Substitutions in a Minibinder against a Putative Acetyltransferase from Actinomycetes

The target is a putative acetyltransferase from Actinomycetes, and the binder is a minibinder of 79 residues.

Target sequence: MLAASDVTIRPLAVDDEAEAQAAHKALAADGFSFLLEQVEGQSWHDYVQRLAEIERGERLAPGRVPAAFLVAEVDGRIAGRVSVRFELNDYLADVGGHIGYGVVPRFRRRGVASALLRRGLHELAARGTERALITCDDDNVASKGVIARAGGVRDARRPRAVRDGEAKLRFFVPAVL

Starting binder sequence: SDSDSIYSDEDLQDIFAKILEQGPSAIDSYKFSDSDLRFLIAMAVVFGKDELARAFLAAYRKLNSPGAYLAVARRFGIN

A model of the two together, with the target as the first chain:
């Protein structure tokens, strides 16, 4: 089990390309898209700059929301990421949620997911969000454990949502600084 | 921190899955700390397993004062 000080959570950087692509490939086998908002032919430098623009809410495509993209670094390697959506569009309000995270398989069961979720809750609280909507698949025991540790409860009014063939359980988790 | 915890969070997740499969009687086959039980109650709530949440809370009651037991019950909305 990693101590909290052993996990660094930070923005994606220009010199992360090889590690980020490795993480993306590793998680693709699980059906998780690690890198978000990639555009064909875009340089890595421009991609990283685009993520910073999205976080500031600049030049968003219609229907897109401001969001932070943060990576977990463990032993000099990218171990995971969290996407923190500061607003909810219709898709996010149904099944996407405020916070989406994934952990590279070899770094699982070491507290990285909890560290990513905790940082996402901090980012939301800093922007005035009192509770985060977080979703997961019904059979995702690990995510349920992370949500439980963070003080999450099922959405009493809509504990489950189905949208475009995607079915998710819905939870509210207190956002804390 | 939870200095009296016997199990890691990941171990508790695995144990929770076993108890979920076997039923509440399996709770007695483990020696849990107060900290472990608070997490297991939270897990049962997140999983929507009201009966199991009450069973973990009953185990918590055996180890704690009425005040501590009622505070935990109120925190998780368990009657």
């Amino acid at each position: 089990m990693l101590a909290a000080s052993d996990v660094t959570i930070r923005p994606l950087a220009v010199d992360d390309e090889a590690e980020a692509q490795a993480a993306h490939k590793a998680l693709a086998a699980d059906g998780f898209s690690f890198l978000l908002e990639q555009v064909e032919g875009q340089s890595w430098h421009d991609y990283v700059q685009r993520l910073a623009e999205i976080e500031r809410g600049e030049r968003l495509a219609p229907g897109r929301v401001p969001a932070a993209f943060l990576v977990a670094e463990v032993d000099g390697r990218i171990a995971g990421r969290v996407s923190v959506r500061f607003e909810l569009n219709d898709y996010l309000a149904d099944v996407g949620g405020h916070i989406g995270y994934g952990v590279v398989p070899r770094f699982r069961r070491r507290g990285v997911a909890s560290a990513l979720l905790r940082r996402g809750l901090h980012e939301l609280a800093a922007r005035g969000t009192e509770r985060a909507l977080i979703t997961c698949d019904d059979d995702n025991v690990a995510s349920k454990g992370v949500i439980a540790r963070a003080g999450g409860v099922r959405d009493a009014r809509r504990p489950r949502a189905v949208r475009d063939g995607e079915a998710k359980l819905r939870f509210f988790v207190p956002a804390v600084l | 921190s939870d200095s009296d915890s016997i199990y890691s969070d990941e171990d508790l997740q695995d144990i929770f899955a076993k108890i979920l499969e076997q039923g509440p009687s399996a709770i007695d086959s483990y020696k849990f700390s107060d900290s472990d039980l608070r997490f297991l109650i939270a897990m049962a709530v997140v999983f929507g397993k009201d009966e199991l949440a009450r069973a973990f809370l009953a185990a918590y009651r055996k180890l704690n004062s009425p005040g501590a037991y009622l505070a935990v019950a109120r925190r998780f909305g368990i009657n």

The structures and the binding outcomes below are all computed, by scoring interfaces that a model generated, and none has been measured.

1. What happens if F39, on helix 3 of the binder, gives up its aromatic ring in the substitution F39L? Predicted binding is reduced, so the starting design remains the parent sequence. In the parent, F39 lies against G145, A148 and R149 on a helix of the target. L39 keeps only the contact with R149. Nearby, binder residue D9 still touches R149 but no longer forms a salt bridge with it, and binder residues Q13 and M43 lose their contacts with G145. A likely reason is size: leucine is smaller than phenylalanine and covers less of the target's helix.

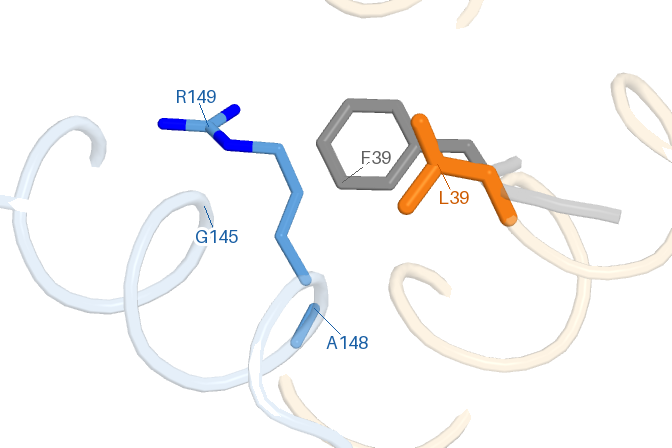
Close-up of F39L, with the old side chain in gray, the new one in orange and target residues G145, A148 and R149 in blue. Only one of the repeated predictions is pictured each time, with dashes for its possible hydrogen bonds; only those that persist from model to model count as bonds in the text.

2. Two turns further along helix 3 sits another phenylalanine, F47. Does the substitution F47L suit this site? It is strongly disfavored by the calculation, and F47 stays. In the parent sequence, F47 rests on V141 and K144, both on the target's helix. For the variant, the model does not settle on a reliable placement, so no new contacts can be read. Leucine is still hydrophobic, which suggests that greasiness alone is not enough here and that the size or aromatic character of phenylalanine matters.

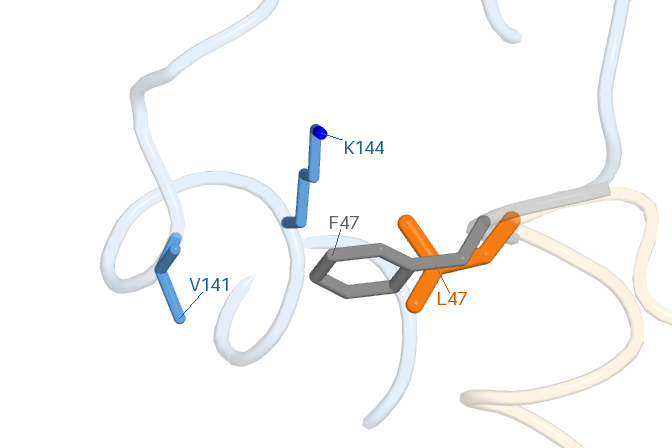
Close-up of F47L, with target residues V141 and K144.

3. Now move to helix 1 of the binder, where E10 lies against the target's R109, a loop residue. What does the substitution E10L do, trading a negative charge for a hydrophobic side chain? Predicted binding is essentially unchanged, and the parent sequence is kept. L10 still touches R109 and adds a contact with the target's M1. Elsewhere, binder residues Q13 and F39 lose their contacts with G145. The gain at M1 may offset the lost attraction between glutamate and arginine, though the contacts cannot prove that balance.

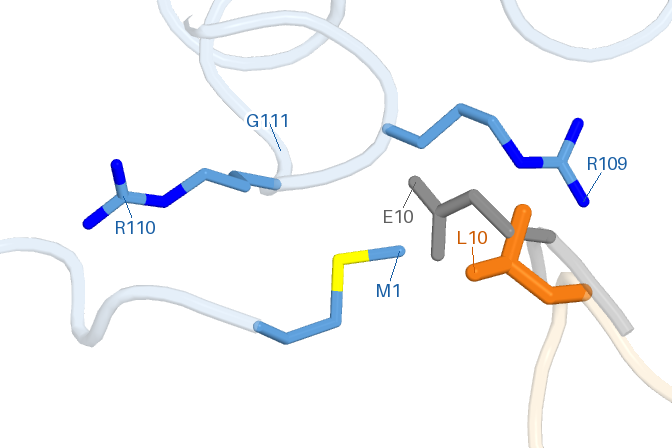
Close-up of E10L, with target residues M1, R109, R110 and G111.

4. Suppose three positions change together, as D9L/D11Y/F47Q. How does the binder fare without two acidic residues on helix 1 and a phenylalanine on helix 3? The variant is predicted to bind far worse, and none of the three substitutions is carried forward. In the parent sequence, D9 forms a salt bridge with the target's R149, D11 only grazes R109, and F47 covers V141 and K144. The variant has no dependable modelled pose, so its own contacts are unknown. Leucine cannot replace the charge of D9, and glutamine is polar where F47 is hydrophobic; either could contribute, but the combined result cannot divide the blame.

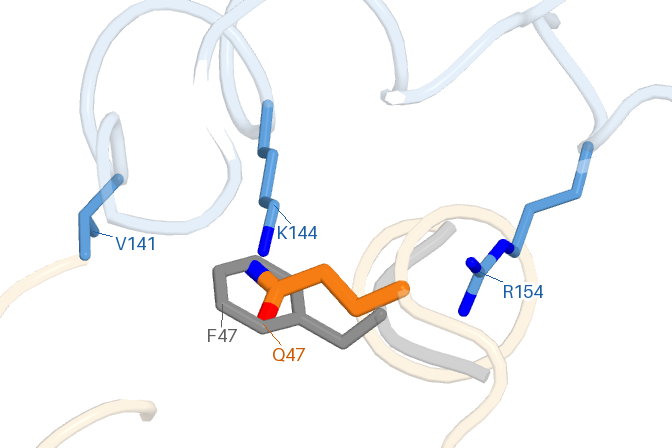
Close-up of F47Q, with the variant laid onto the earlier design's pose and target residues V141, K144 and R154 drawn.

5. V46 sits on helix 3 of the binder, in contact with K144, A148 and F171 of the target. Can the small, polar serine of V46S do the same job? The predicted effect is strongly negative, and V46 is retained. No trustworthy arrangement of the variant emerges, so what S46 would touch is an open question. The parent's contacts offer a plausible reason: valine presents a hydrophobic surface to A148 and F171, while serine is smaller and carries a hydroxyl group.

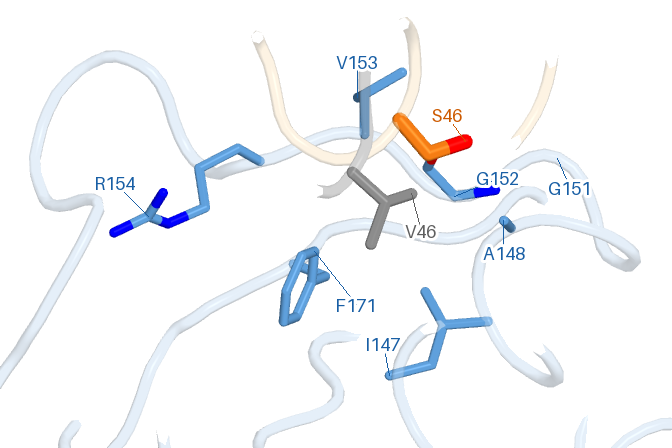
Close-up of V46S, with target residues I147, A148, G151, G152, V153, R154 and F171.

6. Q13, on helix 1 of the binder, touches the target's G145. Would a hydrophobic residue of similar length, introduced by Q13L, serve better or worse? The variant is predicted to bind worse, and the parent sequence still stands. L13 makes no lasting contact with the target, and binder residue F39 also loses its contact with G145. The lost contacts agree with the direction of the result, but they do not fully explain it, because E10L loses the same two contacts with no clear predicted cost.

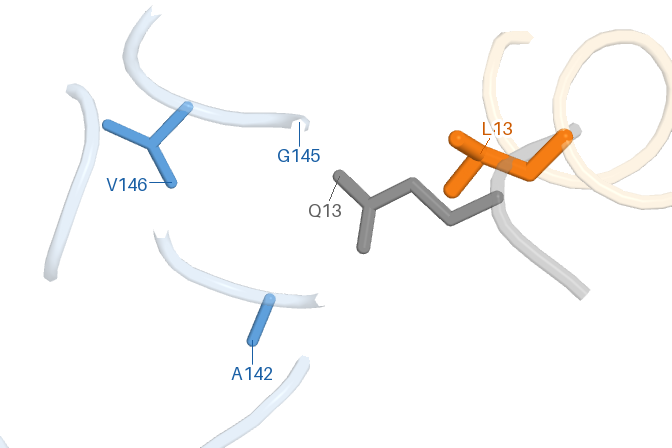
Close-up of Q13L, with target residues A142, G145 and V146.

7. What if a loop residue and two interface residues change at once, as D2Q/E10S/M43V? This combination is predicted to be severely damaging, and all three positions revert to the parent sequence. There, D2 has no steady contact with the target, E10 touches R109, and M43, on helix 3, lies against G145 and A148. The model gives no secure placement for the variant. Serine is shorter than glutamate and uncharged, and valine is smaller than methionine, so both could weaken existing contacts. Which substitution does the harm remains unresolved.

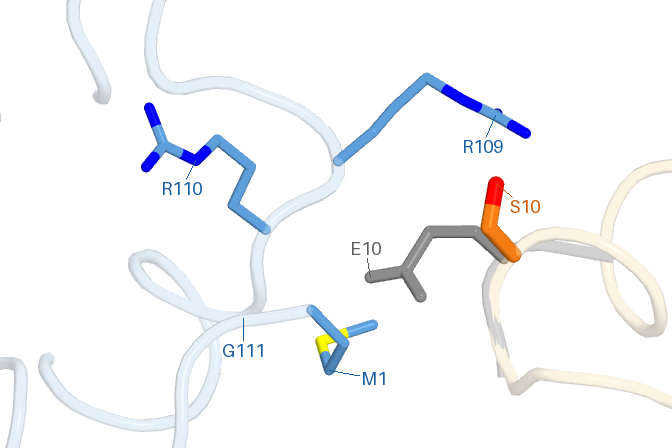
Close-up of E10S, with the variant laid onto the earlier design's pose and target residues M1, R109, R110 and G111 drawn.

8. V45, on helix 3 of the binder, only brushes the target's R154. What does a polar, aromatic residue do there, in the substitution V45H? Predicted binding is greatly improved, and V45H enters the parent sequence. H45 now rests on V153 and R154, in a loop of the target, and its side chain hydrogen-bonds to the backbone of R154. Two binder residues on helix 5 also engage this loop: R75 hydrogen-bonds to the backbone of G151, and F76 touches V153. Contacts from Q13 and F39 to G145 disappear. The simplest inference is that histidine supplies both ring surface and hydrogen-bonding ability, neither of which valine's side chain has.

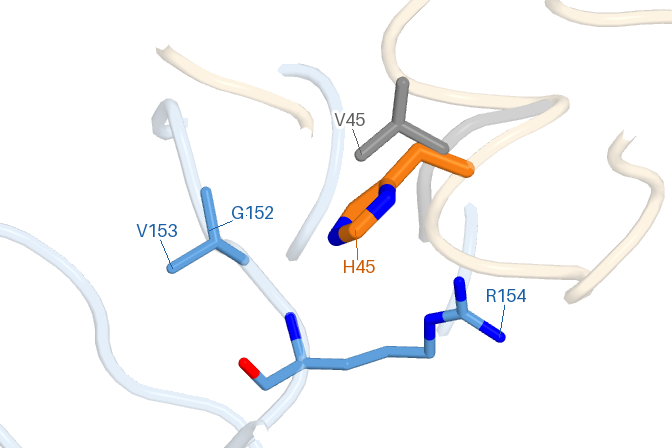
Close-up of V45H, with target residues G152, V153 and R154.

9. With H45 in place, E10 touches both M1 and R109 of the target. Does it matter if the side chain is shortened but the negative charge kept, as in E10D? The substitution is predicted to be tolerated, with no clear gain or loss, and E10 remains. D10 still touches R109 but no longer reaches M1. Aspartate's shorter side chain plausibly accounts for the lost contact, while its retained charge still suits the positively charged arginine.

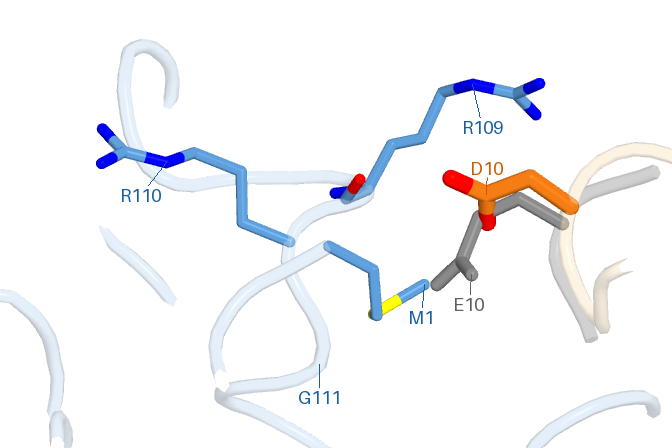
Close-up of E10D, with target residues M1, R109, R110 and G111.

10. Consider next E10M/D14E/V46N, which alters two acidic positions on helix 1 and returns to V46 on helix 3. Can the interface accommodate all three? The calculation strongly disfavors the variant, and nothing from it is adopted. In the parent sequence, E10 touches M1 and R109, D14 forms a salt bridge with R109, and V46 covers K144, A148 and F171. The variant's pose is too uncertain to interpret. Asparagine places a polar group where valine is hydrophobic, which fits the earlier poor result for V46S, but this trial does not isolate that substitution from the other two.

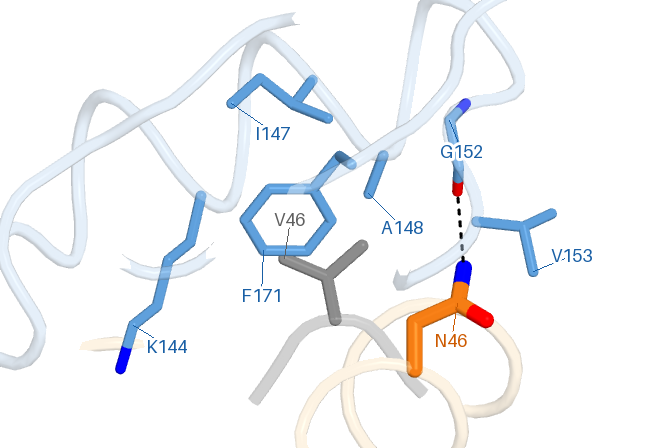
Close-up of V46N, with target residues K144, I147, A148, G152, V153 and F171.

11. R75, on helix 5 of the binder, already hydrogen-bonds to the backbone of the target's G151 and touches V153. What is the effect of R75H, which puts a smaller, aromatic side chain there? The predicted effect is positive, and H75 joins H45 in the parent sequence. Yet H75 shows the same hydrogen bond and the same contact with V153. Elsewhere the model even loses the salt bridge between the binder's D14 and the target's R109, along with M43's contact with G145. The listed contacts therefore do not explain the improvement.

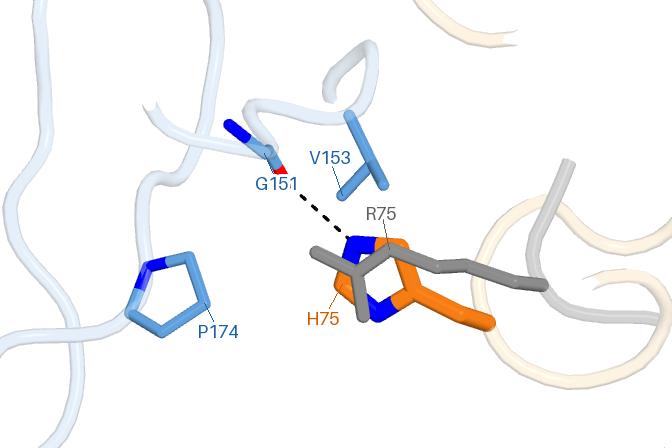
Close-up of R75H, with target residues G151, V153 and P174.

12. How much change can the helical face take in L12A/A42R/F47I? Predicted binding is drastically reduced, and the parent sequence keeps L12, A42 and F47. In that parent, L12 on helix 1 barely reaches the target's R149, A42 on helix 3 touches A148, and F47 covers V141 and K144. No firm pose is available for the variant. A42R would place a long, charged side chain where a small one sits against A148, while F47I removes an aromatic ring. Both are reasonable suspects, but neither can be singled out.

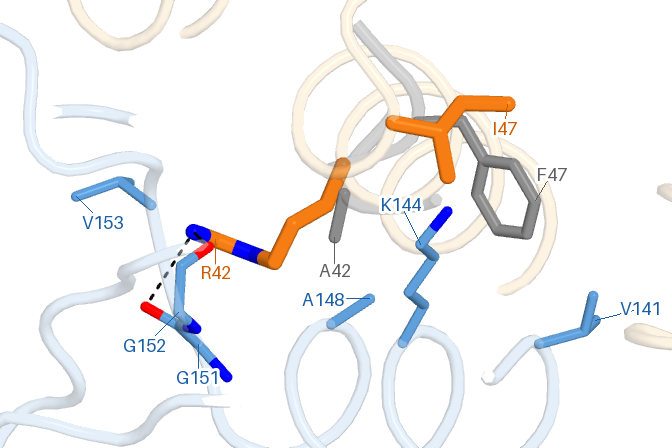
Close-up of A42R and F47I, with target residues V141, K144, A148, G151, G152 and V153.

13. G48 is a loop residue of the binder that just grazes the target's R154. Is there anything to gain from a long side chain here, as in G48K? The calculation finds no meaningful difference, and G48 stays. K48 makes a fuller contact with R154, but lysine and arginine are both positively charged. Their repulsion may cancel the value of the added contact, which would fit the neutral result.

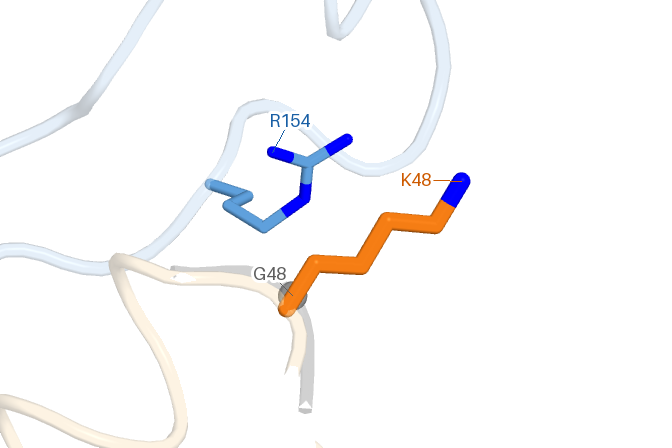
Close-up of G48K, with target residue R154.

14. Return to F39, which in the current parent sequence touches A148 and R149. Does the branched side chain of F39I fill the place of the ring? It is disfavored by the calculation, and F39 is kept. I39 scarcely meets R149 and loses A148, although the binder's D9 gains a packing contact with R149 beside its salt bridge. As with F39L, the smaller, non-aromatic side chain covers less of the target, a sensible explanation for both results.

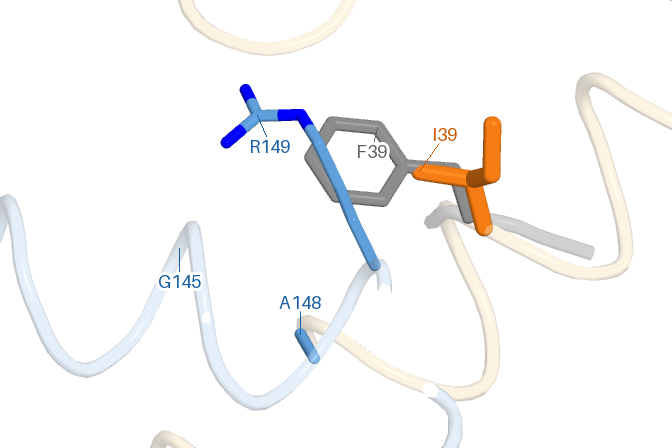
Close-up of F39I, with target residues G145, A148 and R149.

15. Position 10 has been tried with leucine and with aspartate; what about a large aromatic residue, in E10W? Predicted binding holds level with the parent sequence, so E10 is not replaced. W10 keeps its contact with R109 and adds a side-chain hydrogen bond to that residue's backbone, but it no longer touches M1. This exchange of contacts is compatible with a neutral outcome.

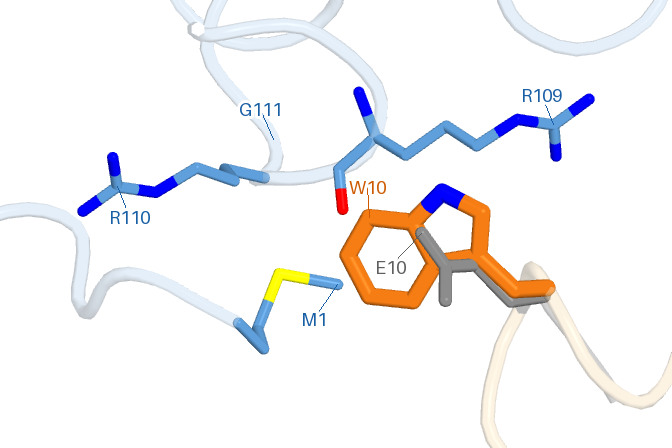
Close-up of E10W, with target residues M1, R109, R110 and G111.

16. Finally, what comes of E10Y/F76Y/I78L, which joins a tyrosine on helix 1 to two changes near the end of the chain? The variant is predicted to bind better, and all three substitutions are carried forward. Y10 keeps the contacts with M1 and R109, and its side chain hydrogen-bonds to the backbone of the target's G111. Y76, on helix 5, still touches V153, while position 78, in a loop, has no steady target contact before or after. The new hydrogen bond makes E10Y a plausible contributor, but the three substitutions were not separated.

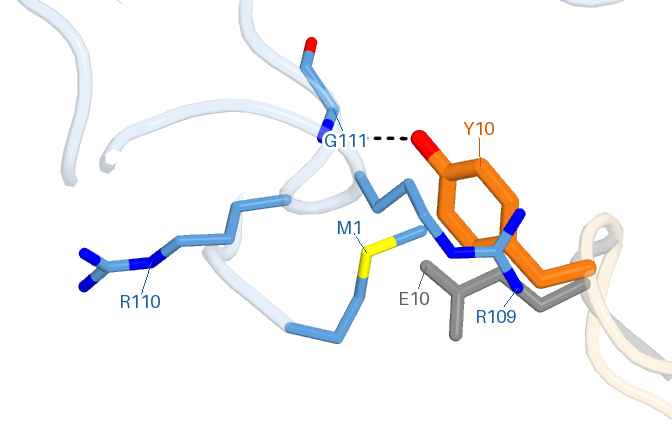
Close-up of E10Y, with target residues M1, R109, R110 and G111.

The last variant is the overall best, predicted to bind far better than the starting design, and it carries E10Y, V45H, R75H, F76Y and I78L.

Final binder sequence: SDSDSIYSDYDLQDIFAKILEQGPSAIDSYKFSDSDLRFLIAMAHVFGKDELARAFLAAYRKLNSPGAYLAVARHYGLN

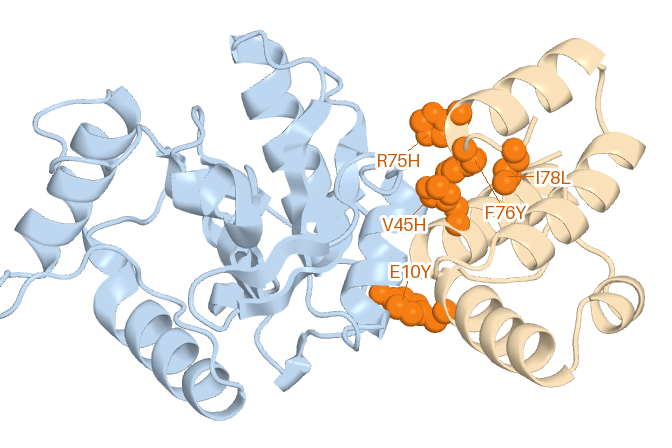
The whole final complex, with the target in pale blue, the binder in pale orange and the side chains that differ from the start as orange spheres.

What, then, do the predictions favor in a binder for this target? The center of the interface is helix 3, facing the target's helix around V141, K144, A148 and R149. Position 39 favors phenylalanine, since both leucine and isoleucine weaken predicted binding. Position 47 also favors phenylalanine: leucine alone is strongly disfavored, and the variants containing glutamine or isoleucine fail too, though in company with other changes. Position 46 calls for a hydrophobic side chain such as valine against A148 and F171. Serine fails there by itself, and asparagine fails as part of a combination.

The loop at G151, V153 and R154 favors side chains that can both cover surface and hydrogen-bond to the target's backbone. Histidine at position 45 has the clearest support. Histidine at position 75 is also favored, although its visible contacts match those of arginine. Added reach toward R154 is not enough in itself, as lysine at position 48 shows.

Position 10, near M1 and R109, is more permissive: leucine, aspartate and tryptophan all leave predicted binding about level. Tyrosine appears in the best design, but its separate contribution is unknown, as are those of Y76 and L78. At position 13, replacing glutamine with leucine is best avoided. Keeping D9 is prudent, because it pairs with the target's R149, but its importance has not been tested alone. The same caution applies to A42 and M43, which touch A148 and were altered only within failed combinations.